Target, a putative lectin/glucanase superfamily protein from a viral metagenome (possibly a single domain of it): MQNHGTPTAITTTVLNSGLAVPTYNGSTSKIAIGDMAVNIFSALMWIYPDDNTTRSILDLDGGTTSLELDGSGDLTATGWTTPTRYINGAVANAVTQSAWSLIAVTTATGIDASNVTLGQEASFFDGMMWGCRFYTYTLTWDEIARIYASKLRWFQ

Starting design, an 88-residue minibinder: MEEELKERFKEAKKIIKKLYKKFAKDYPLEINGPGYDEKEKSLFVILNLIKFVDGEPKIIREFKFNVKLDDEKDLEEFKEKFKKLLNN

Co-folded model of the target and the binder:
Amino acid sequence: MQNHGTPTAITTTVLNSGLAVPTYNGSTSKIAIGDMAVNIFSALMWIYPDDNTTRSILDLDGGTTSLELDGSGDLTATGWTTPTRYINGAVANAVTQSAWSLIAVTTATGIDASNVTLGQEASFFDGMMWGCRFYTYTLTWDEIARIYASKLRWFQ
Amino acid sequence: MEEELKERFKEAKKIIKKLYKKFAKDYPLEINGPGYDEKEKSLFVILNLIKFVDGEPKIIREFKFNVKLDDEKDLEEFKEKFKKLLNN
């Protein structure tokens, strides 16, 4: 039971591994989590973008602090103070189209997660997302790498 | 019916947010949820309390809530567990 918050236009895709994941349609799909009432220093999730055009991934506060793919498929952390971006357990920002990647973004400055939405901010995500987690502390490289290794087999 | 489940979900979310605020005072947190499972009519959340031991984050306590919102008995048990946690 993999939905966080209130889903809109979310469908389910079952992967070869048997894992059932939420699927976003690129135009109306989102999951409204709302006010989390805590400061977030890290966010982490698995994504499979169907295309590498400009797409929203996560909105933390109703339009100021967000994660998105830019038009080149790079993970962008808008409004985060000095973010570190991780792809598949390594410091990097390029996300491969039509492939599963673990993305994570960390900062040392707390973000008020006052209005959280998966899949929408200025645009809509097209593809799949799974396993979004929020941390009230700054994840280390080692933690992100361990999470990646522990879950990777479900996405192959 | 669906409106009643939406109100119960909102109430349960408010309770969960109070737990986040309570534990965030003393612990770093890993948060997964709260979410709603439409098929099970249930709220789901995993809340992990973290302590750093020699620079390594360790989960020292895990709260896993899976509450059927269409089951009054299950919802009341959740509320009682919440009262105990807040008073602890």
């Amino acid at each position: 039971m993999q939905n966080h918050g209130t889903p809109t236009a979310i469908t389910t895709t079952v992967l070869n591994s048997g894992l059932a994941v939420p699927t976003y349609n690129g135009s109306t799909s989102k999951i409204a989590i709302g006010d989390m009432a805590v400061n977030i220093f890290s966010a982490l999730m698995w994504i499979y973008p169907d295309d590498n055009t400009t797409r929203s991934i996560l909105d933390l506060d109703g339009g100021t602090t967000s994660l998105e793919l830019d038009g080149s498929g790079d993970l962008t952390a808008t409004g985060w103070t000095t973010p570190t971006r991780y792809i598949n357990g390594a410091v990097a920002n390029a996300v491969t189209q039509s492939a599963w990647s673990l993305i994570a973004v960390t900062t040392a400055t707390g973000i008020d997660a006052s209005n959280v939405t998966l899949g929408q901010e200025a645009s809509f995500f097209d593809g799949m997302m799974w396993g979004c987690r929020f941390y009230t502390y700054t994840l280390t490289w080692d933690e992100i790498a361990r999470i990646y290794a522990s879950k990777l087999r479900w996405f192959q | 019916m669906e409106e009643e489940l939406k109100e119960r979900f909102k109430e349960a979310k408010k309770i969960i947010k109070k737990l986040y605020k309570k534990f965030a005072k003393d612990y770093p947190l890993e948060i997964n949820g709260p979410g709603y499972d439409e098929k099970e009519k249930s709220l789901f959340v995993i809340l992990n309390l973290i302590k750093f031991v020699d620079g390594e984050p360790k989960i020292i306590r895990e709260f896993k809530f899976n509450v059927k919102l269409d089951d009054e008995k299950d919802l009341e048990e959740f509320k009682e567990k919440f009262k105990k946690l807040l008073n602890n």

The site centres on a target strand running from Arg133 to Tyr135 and the loop residues Thr136 and Tyr137 that follow it. The binder's first strand pairs with this edge through backbone hydrogen bonds. Its first helix lies against the target loop from Asp35 to Ala37, and its third and fourth strands reach target Tyr137 and a nearby helix bearing Glu143 and Arg146. All structures and binding effects here are computed predictions, and they may be mistaken.

Each step mutates the binder and is compared with the baseline, the best design up to that point. Mutations are discarded unless stated otherwise.

Step 1 introduces E30K, which is predicted to bind much worse. Glu30, on the binder's first strand, forms a salt bridge with target Arg133 and a hydrogen bond with target Tyr135. Lysine still lies against both but loses these bonds and puts a positive charge beside the arginine, the likely cause of the penalty.

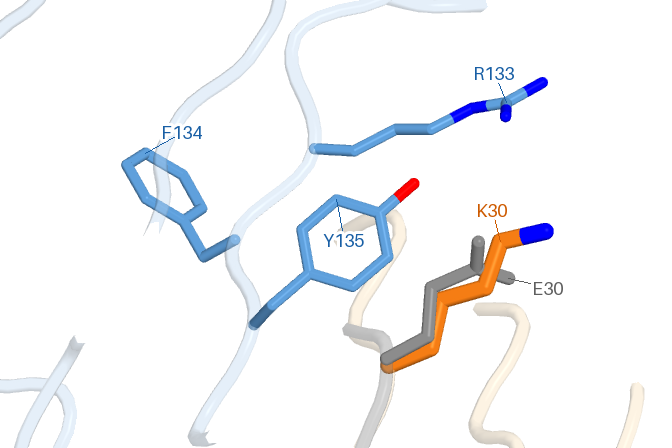
E30K beside target Arg133, Phe134 and Tyr135, with the old side chain gray, the new one orange and target residues blue. Only one of the repeated predictions is pictured each time, with dashes for its possible hydrogen bonds; only those that persist from model to model count as bonds in the text.

Step 2 pairs G33V with D37N, and predicted binding is much worse. No reliable pose emerges. In the baseline, the backbone of binder loop residue Gly33 hydrogen-bonds to target His4, while binder Asp37 only grazes target Met1. A branched side chain may crowd the loop or restrict its backbone, though the mutations are not tested separately.

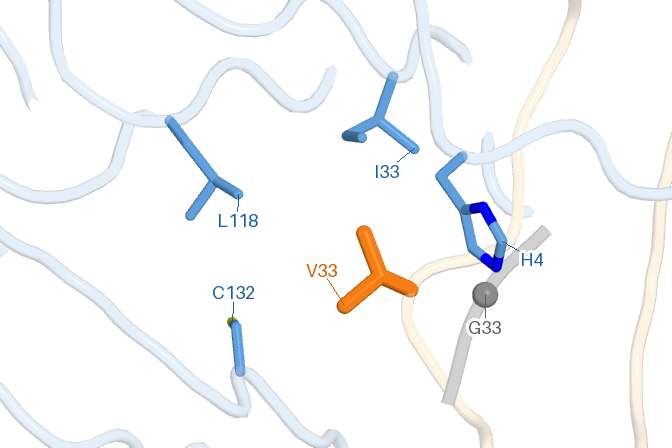
G33V with target His4, Ile33, Leu118 and Cys132.

In step 3, Y36D and P57M give a design predicted to bind much worse. Position 36, on the binder's second strand, has only marginal contact as either residue. Binder Pro57 rests on target Tyr137 and Glu143, whereas methionine finds no lasting partner. The pose shifts: binder Ile50 trades target Tyr137 for Tyr135, and the first helix loses contacts with target Ile33 and Ala37. Contacts gained elsewhere apparently do not compensate.

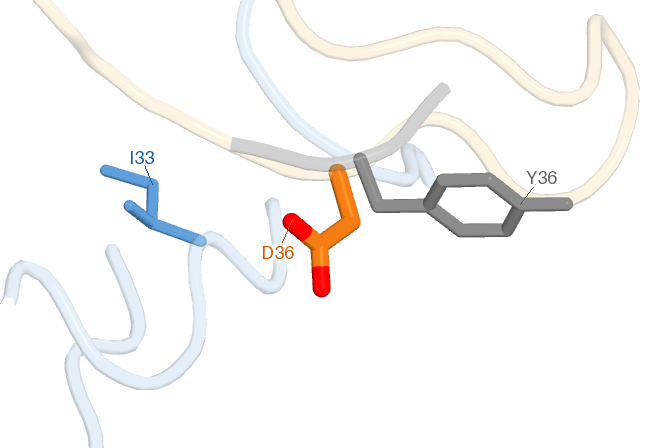
Y36D near target Ile33, with the old binder laid onto the new pose.

Step 4 makes I31V alone, and the variant is predicted to bind much worse. Both residues touch target Met36 and pair with the backbone of target Phe134, so the contacts do not explain the loss. Valine is one carbon smaller and may fill the hydrophobic space beside the paired strands less completely.

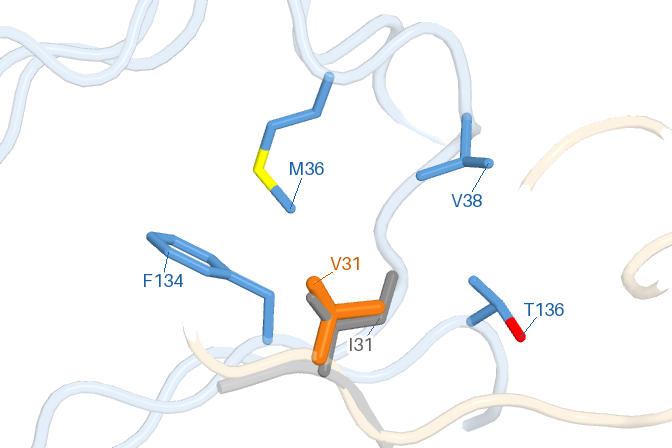
I31V with target Met36, Val38, Phe134 and Thr136.

With Y20R and L29Y, step 5 is predicted to bind much worse and has no dependable pose. Binder Tyr20, in the first helix, sits at the margin of target Met36 and Val38. Binder Leu29 lies against target Thr136 and bonds to it through the backbone. A charge near hydrophobic residues or a bulky ring at the strand pairing could each be responsible.

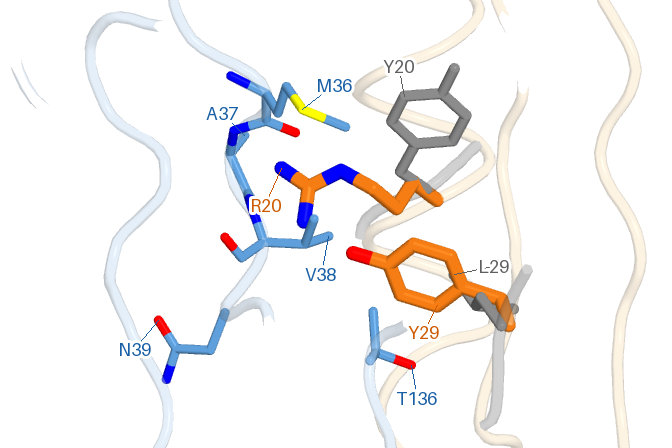
L29Y and Y20R near target Met36, Ala37, Val38, Asn39 and Thr136, with the variant laid onto the earlier design's pose.

Step 6 combines K17P and G35E, and the result is predicted to bind better. Proline gives up the salt bridge from binder Lys17 to target Asp35 but rests against Asp35 and Met36. The binder's new Glu35 lies loosely by target Gly131 and Cys132. In the shifted pose, binder Tyr20 settles on target Met36, binder Asn32 hydrogen-bonds to target Arg133 and binder Pro34 meets target Ile33, while binder Lys21 leaves target Ala37. Proline usually disrupts a helix, so the gain may come from this reseating, with neither mutation isolated. Both enter the baseline.

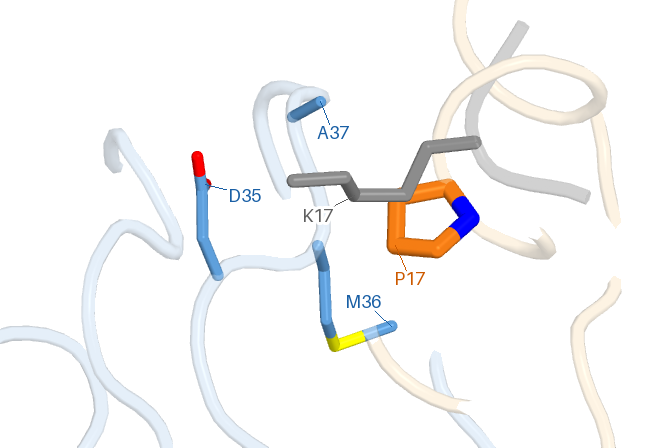
K17P with target Asp35, Met36 and Ala37.

L29V and F52V, in step 7, are predicted to make binding much worse. Binder Val29 keeps the backbone bonds to target Thr136 but no longer packs against it. On the binder's third strand, Val52 loses the contact that phenylalanine makes with target Tyr137. Both smaller side chains probably leave target surface uncovered.

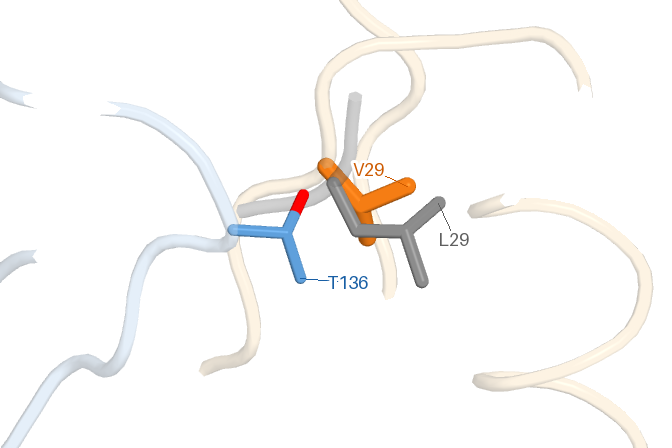
L29V beside target Thr136.

Step 8 tests N32D with E56W, a pair predicted to bind much worse. Binder Asp32 replaces a hydrogen bond to target Arg133 with a salt bridge. Binder Trp56 gives up the glutamate's salt bridge to target Arg146 and lies across Arg146, Ala149 and Ser150, and the pose moves. The lost ion pair may matter, as may placing a second acid close to binder Glu30.

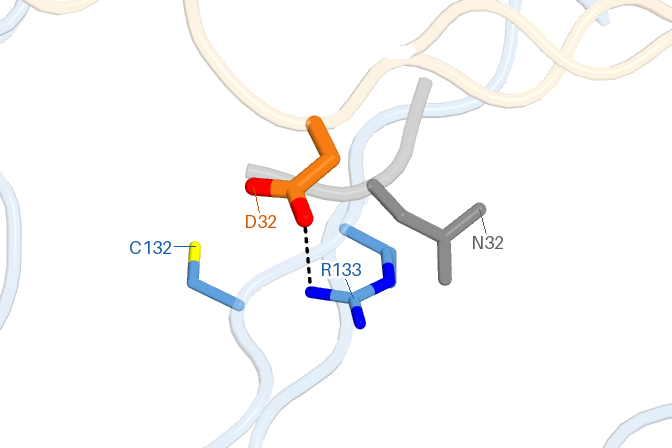
N32D with target Cys132 and Arg133.

For step 9, K10L plus P34V, the prediction is much worse binding, with no trustworthy pose. Binder Lys10 has no consistent target contact, whereas binder Pro34 sits against target Ile33. Losing the proline's constraint on the loop is a plausible cause, although an effect of leucine on the helix cannot be excluded.

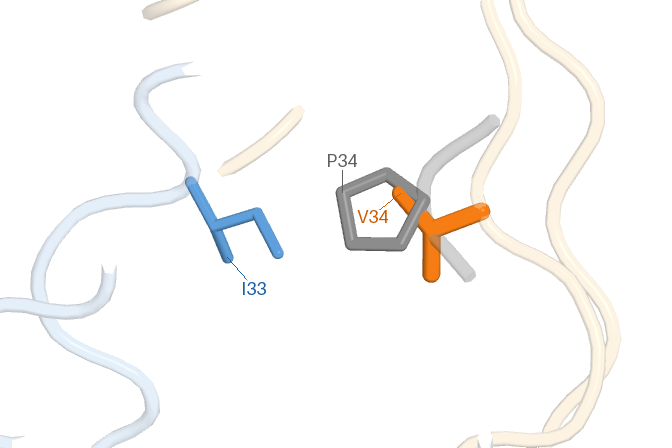
P34V near target Ile33, with the variant laid onto the earlier design's pose.

Step 10 brings in Y20F and N32I and is predicted to bind better. Binder Phe20 stays on target Met36, now without a hydroxyl. Binder Ile32 drops the hydrogen bond to target Arg133 but remains against that residue. Nonpolar groups may suit the methionine and the arginine's aliphatic stem, and isoleucine favors strand conformations. The contributions cannot be separated, and both mutations join the baseline.

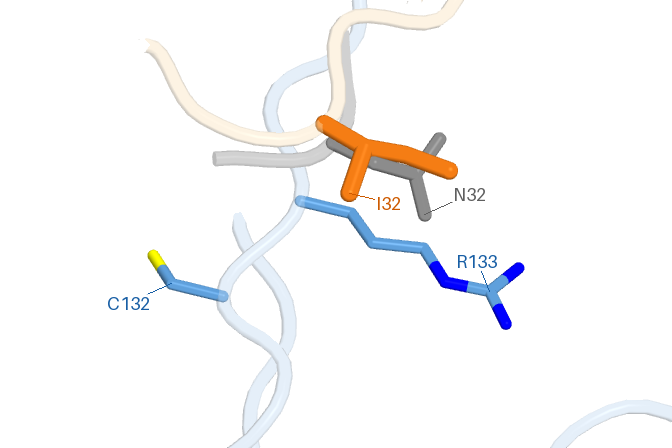
N32I with target Cys132 and Arg133.

In step 11, P17L and K39R are predicted to bind worse. Binder Leu17 adds target Ala37 to the proline's contacts, while position 39 stays clear of the target. Binder Lys13 and Lys21 regain their starting contacts with target Ile33 and Ala37, but binder Phe20 comes off target Met36. That hydrophobic contact may be worth more than those recovered.

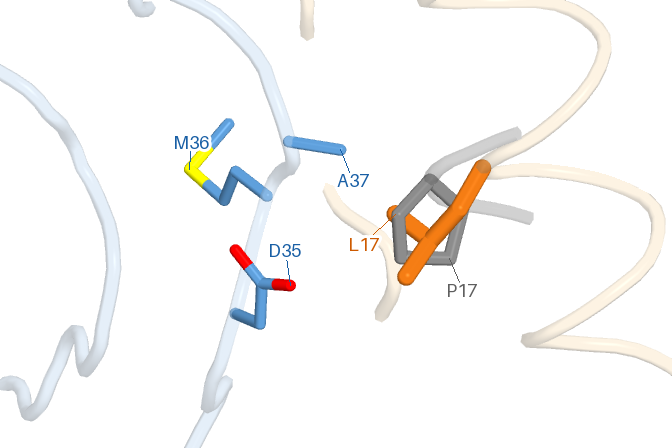
P17L with target Asp35, Met36 and Ala37.

Step 12 applies F20Y and L29K; the design is predicted to bind much worse, and its pose is unresolved. The mutations alter the binder residues that cover target Met36 and Thr136. Tyr20 is compatible with a defined pose in earlier baselines, so suspicion falls more on Lys29, which places a charge at the strand pairing.

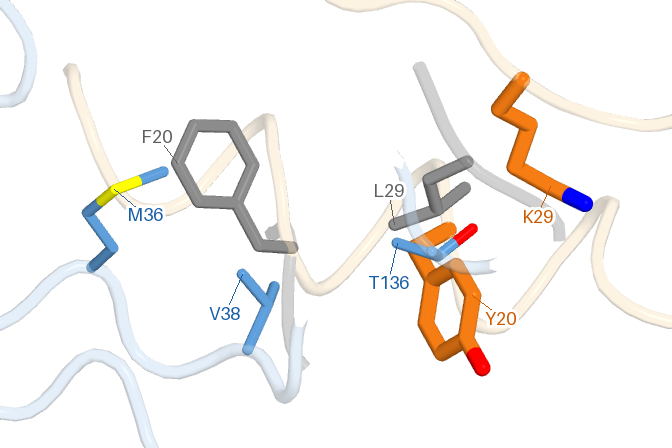
L29K and F20Y with target Met36, Val38 and Thr136.

The single mutation K13M, in step 13, is predicted to bind better. In the binder's first helix, Lys13 only brushes target Ala32, and methionine is similarly peripheral to target Ile33 and Asp35. The pose adjusts, however, bringing binder Phe9 onto target Thr6 and Pro7 and binder Lys21 back onto target Ala37. The uncharged side chain may help indirectly, by letting the helix seat more closely. Met13 is carried into the baseline.

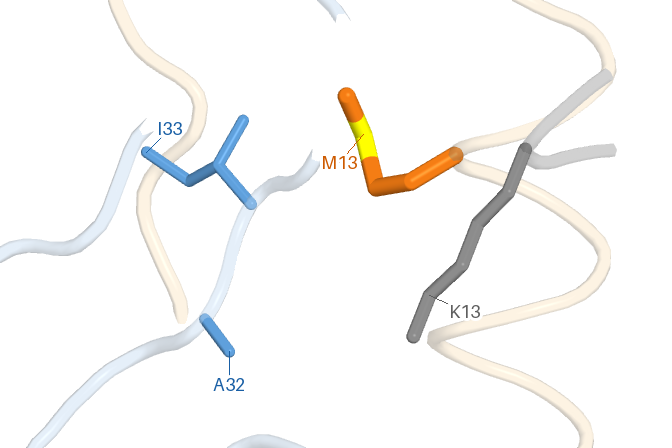
K13M with target Ala32 and Ile33.

Step 14 makes D26N and E76K, leaving predicted binding about the same. These positions, in the binder's first and second helices, have no persistent target contact before or after, which probably explains the tolerance for altered charge.

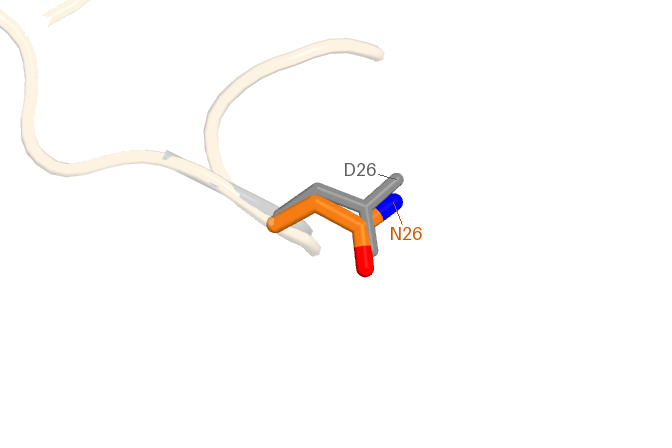
D26N, with no target residue close enough to be drawn.

K6P and E38D, in step 15, likewise leave predicted binding essentially unchanged. Binder Pro6 touches target His4 and Gly5 in place of Thr6. Binder Asp38 keeps the glutamate's contacts with target Ile10 and Thr11, and bonds to target Thr12 through its backbone, as binder Lys39 now also does. The contacts seem to be exchanged for others of similar value.

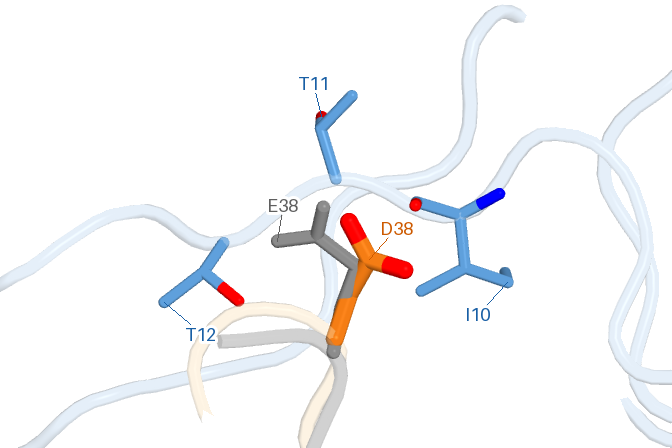
E38D with target Ile10, Thr11 and Thr12.

Step 16, A24S, has no appreciable effect on predicted binding. Both small side chains on the binder's first helix only skim target Val38, so the added hydroxyl presumably has little to gain or disturb.

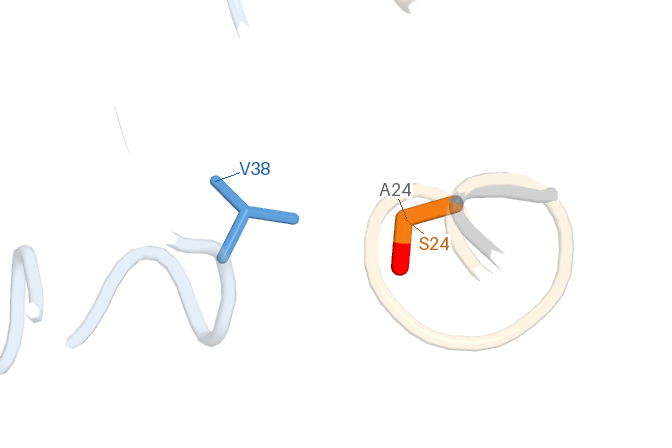
A24S near target Val38.

Step 17 combines F9V and I31V and is predicted to bind worse. Binder Phe9 covers target Thr6, Pro7 and Ile31, whereas valine reaches only Gly5 and Thr6. Binder Val31 keeps its backbone pairing with target Phe134 but stops packing against it, and binder Glu38 loses its hydrogen bond to target Thr12. Reduced hydrophobic contact is a likely cause, consistent with step 4, although the share due to F9V is unknown.

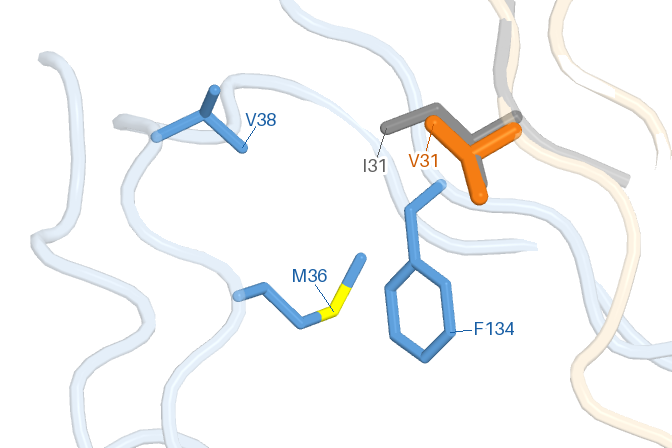
I31V with target Met36, Val38 and Phe134.

The best design overall is the baseline from step 13, carrying K13M, K17P, Y20F, N32I and G35E. It has a confidently modelled interface and is predicted to bind much better than the start.

Final design: MEEELKERFKEAMKIIPKLFKKFAKDYPLEIIGPEYDEKEKSLFVILNLIKFVDGEPKIIREFKFNVKLDDEKDLEEFKEKFKKLLNN

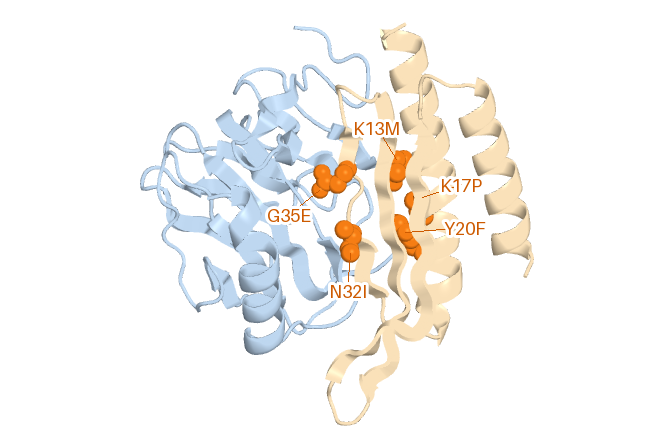
The whole final complex, with the target pale blue, the binder pale orange and side chains that differ from the start as orange spheres.

For this target, the predictions favor a binder strand paired with target Phe134 and Thr136, with side chains that complement that edge. The clearest evidence, from single mutations, supports glutamate at binder position 30, facing target Arg133 and Tyr135; isoleucine at 31, against target Met36 and Phe134; and methionine over lysine at 13.

The remaining preferences rest on paired mutations and are less certain. They include binder Leu29 on target Thr136, nonpolar Ile32 along target Arg133, and a Gly33–Pro34 loop followed by Glu35, which in the final model hydrogen-bonds to the backbone of target Gly131 and Cys132. In the binder's first helix, the predictions favor Phe9 over target Thr6 and Pro7, with compact Pro17 and aromatic Phe20 on target Met36. At the other end of the site, they favor binder Phe52 on target Tyr137, Glu56 paired with target Arg146, and Pro57 against target Glu143.

The predictions argue against a positive charge at binder position 30, smaller side chains at 31 and probably at 9, 29 and 52, and substitutions in the glycine–proline loop. A new salt bridge does not by itself ensure better predicted binding, and the mutations tried at binder positions 6, 24, 26, 38 and 76 offer no predicted gain.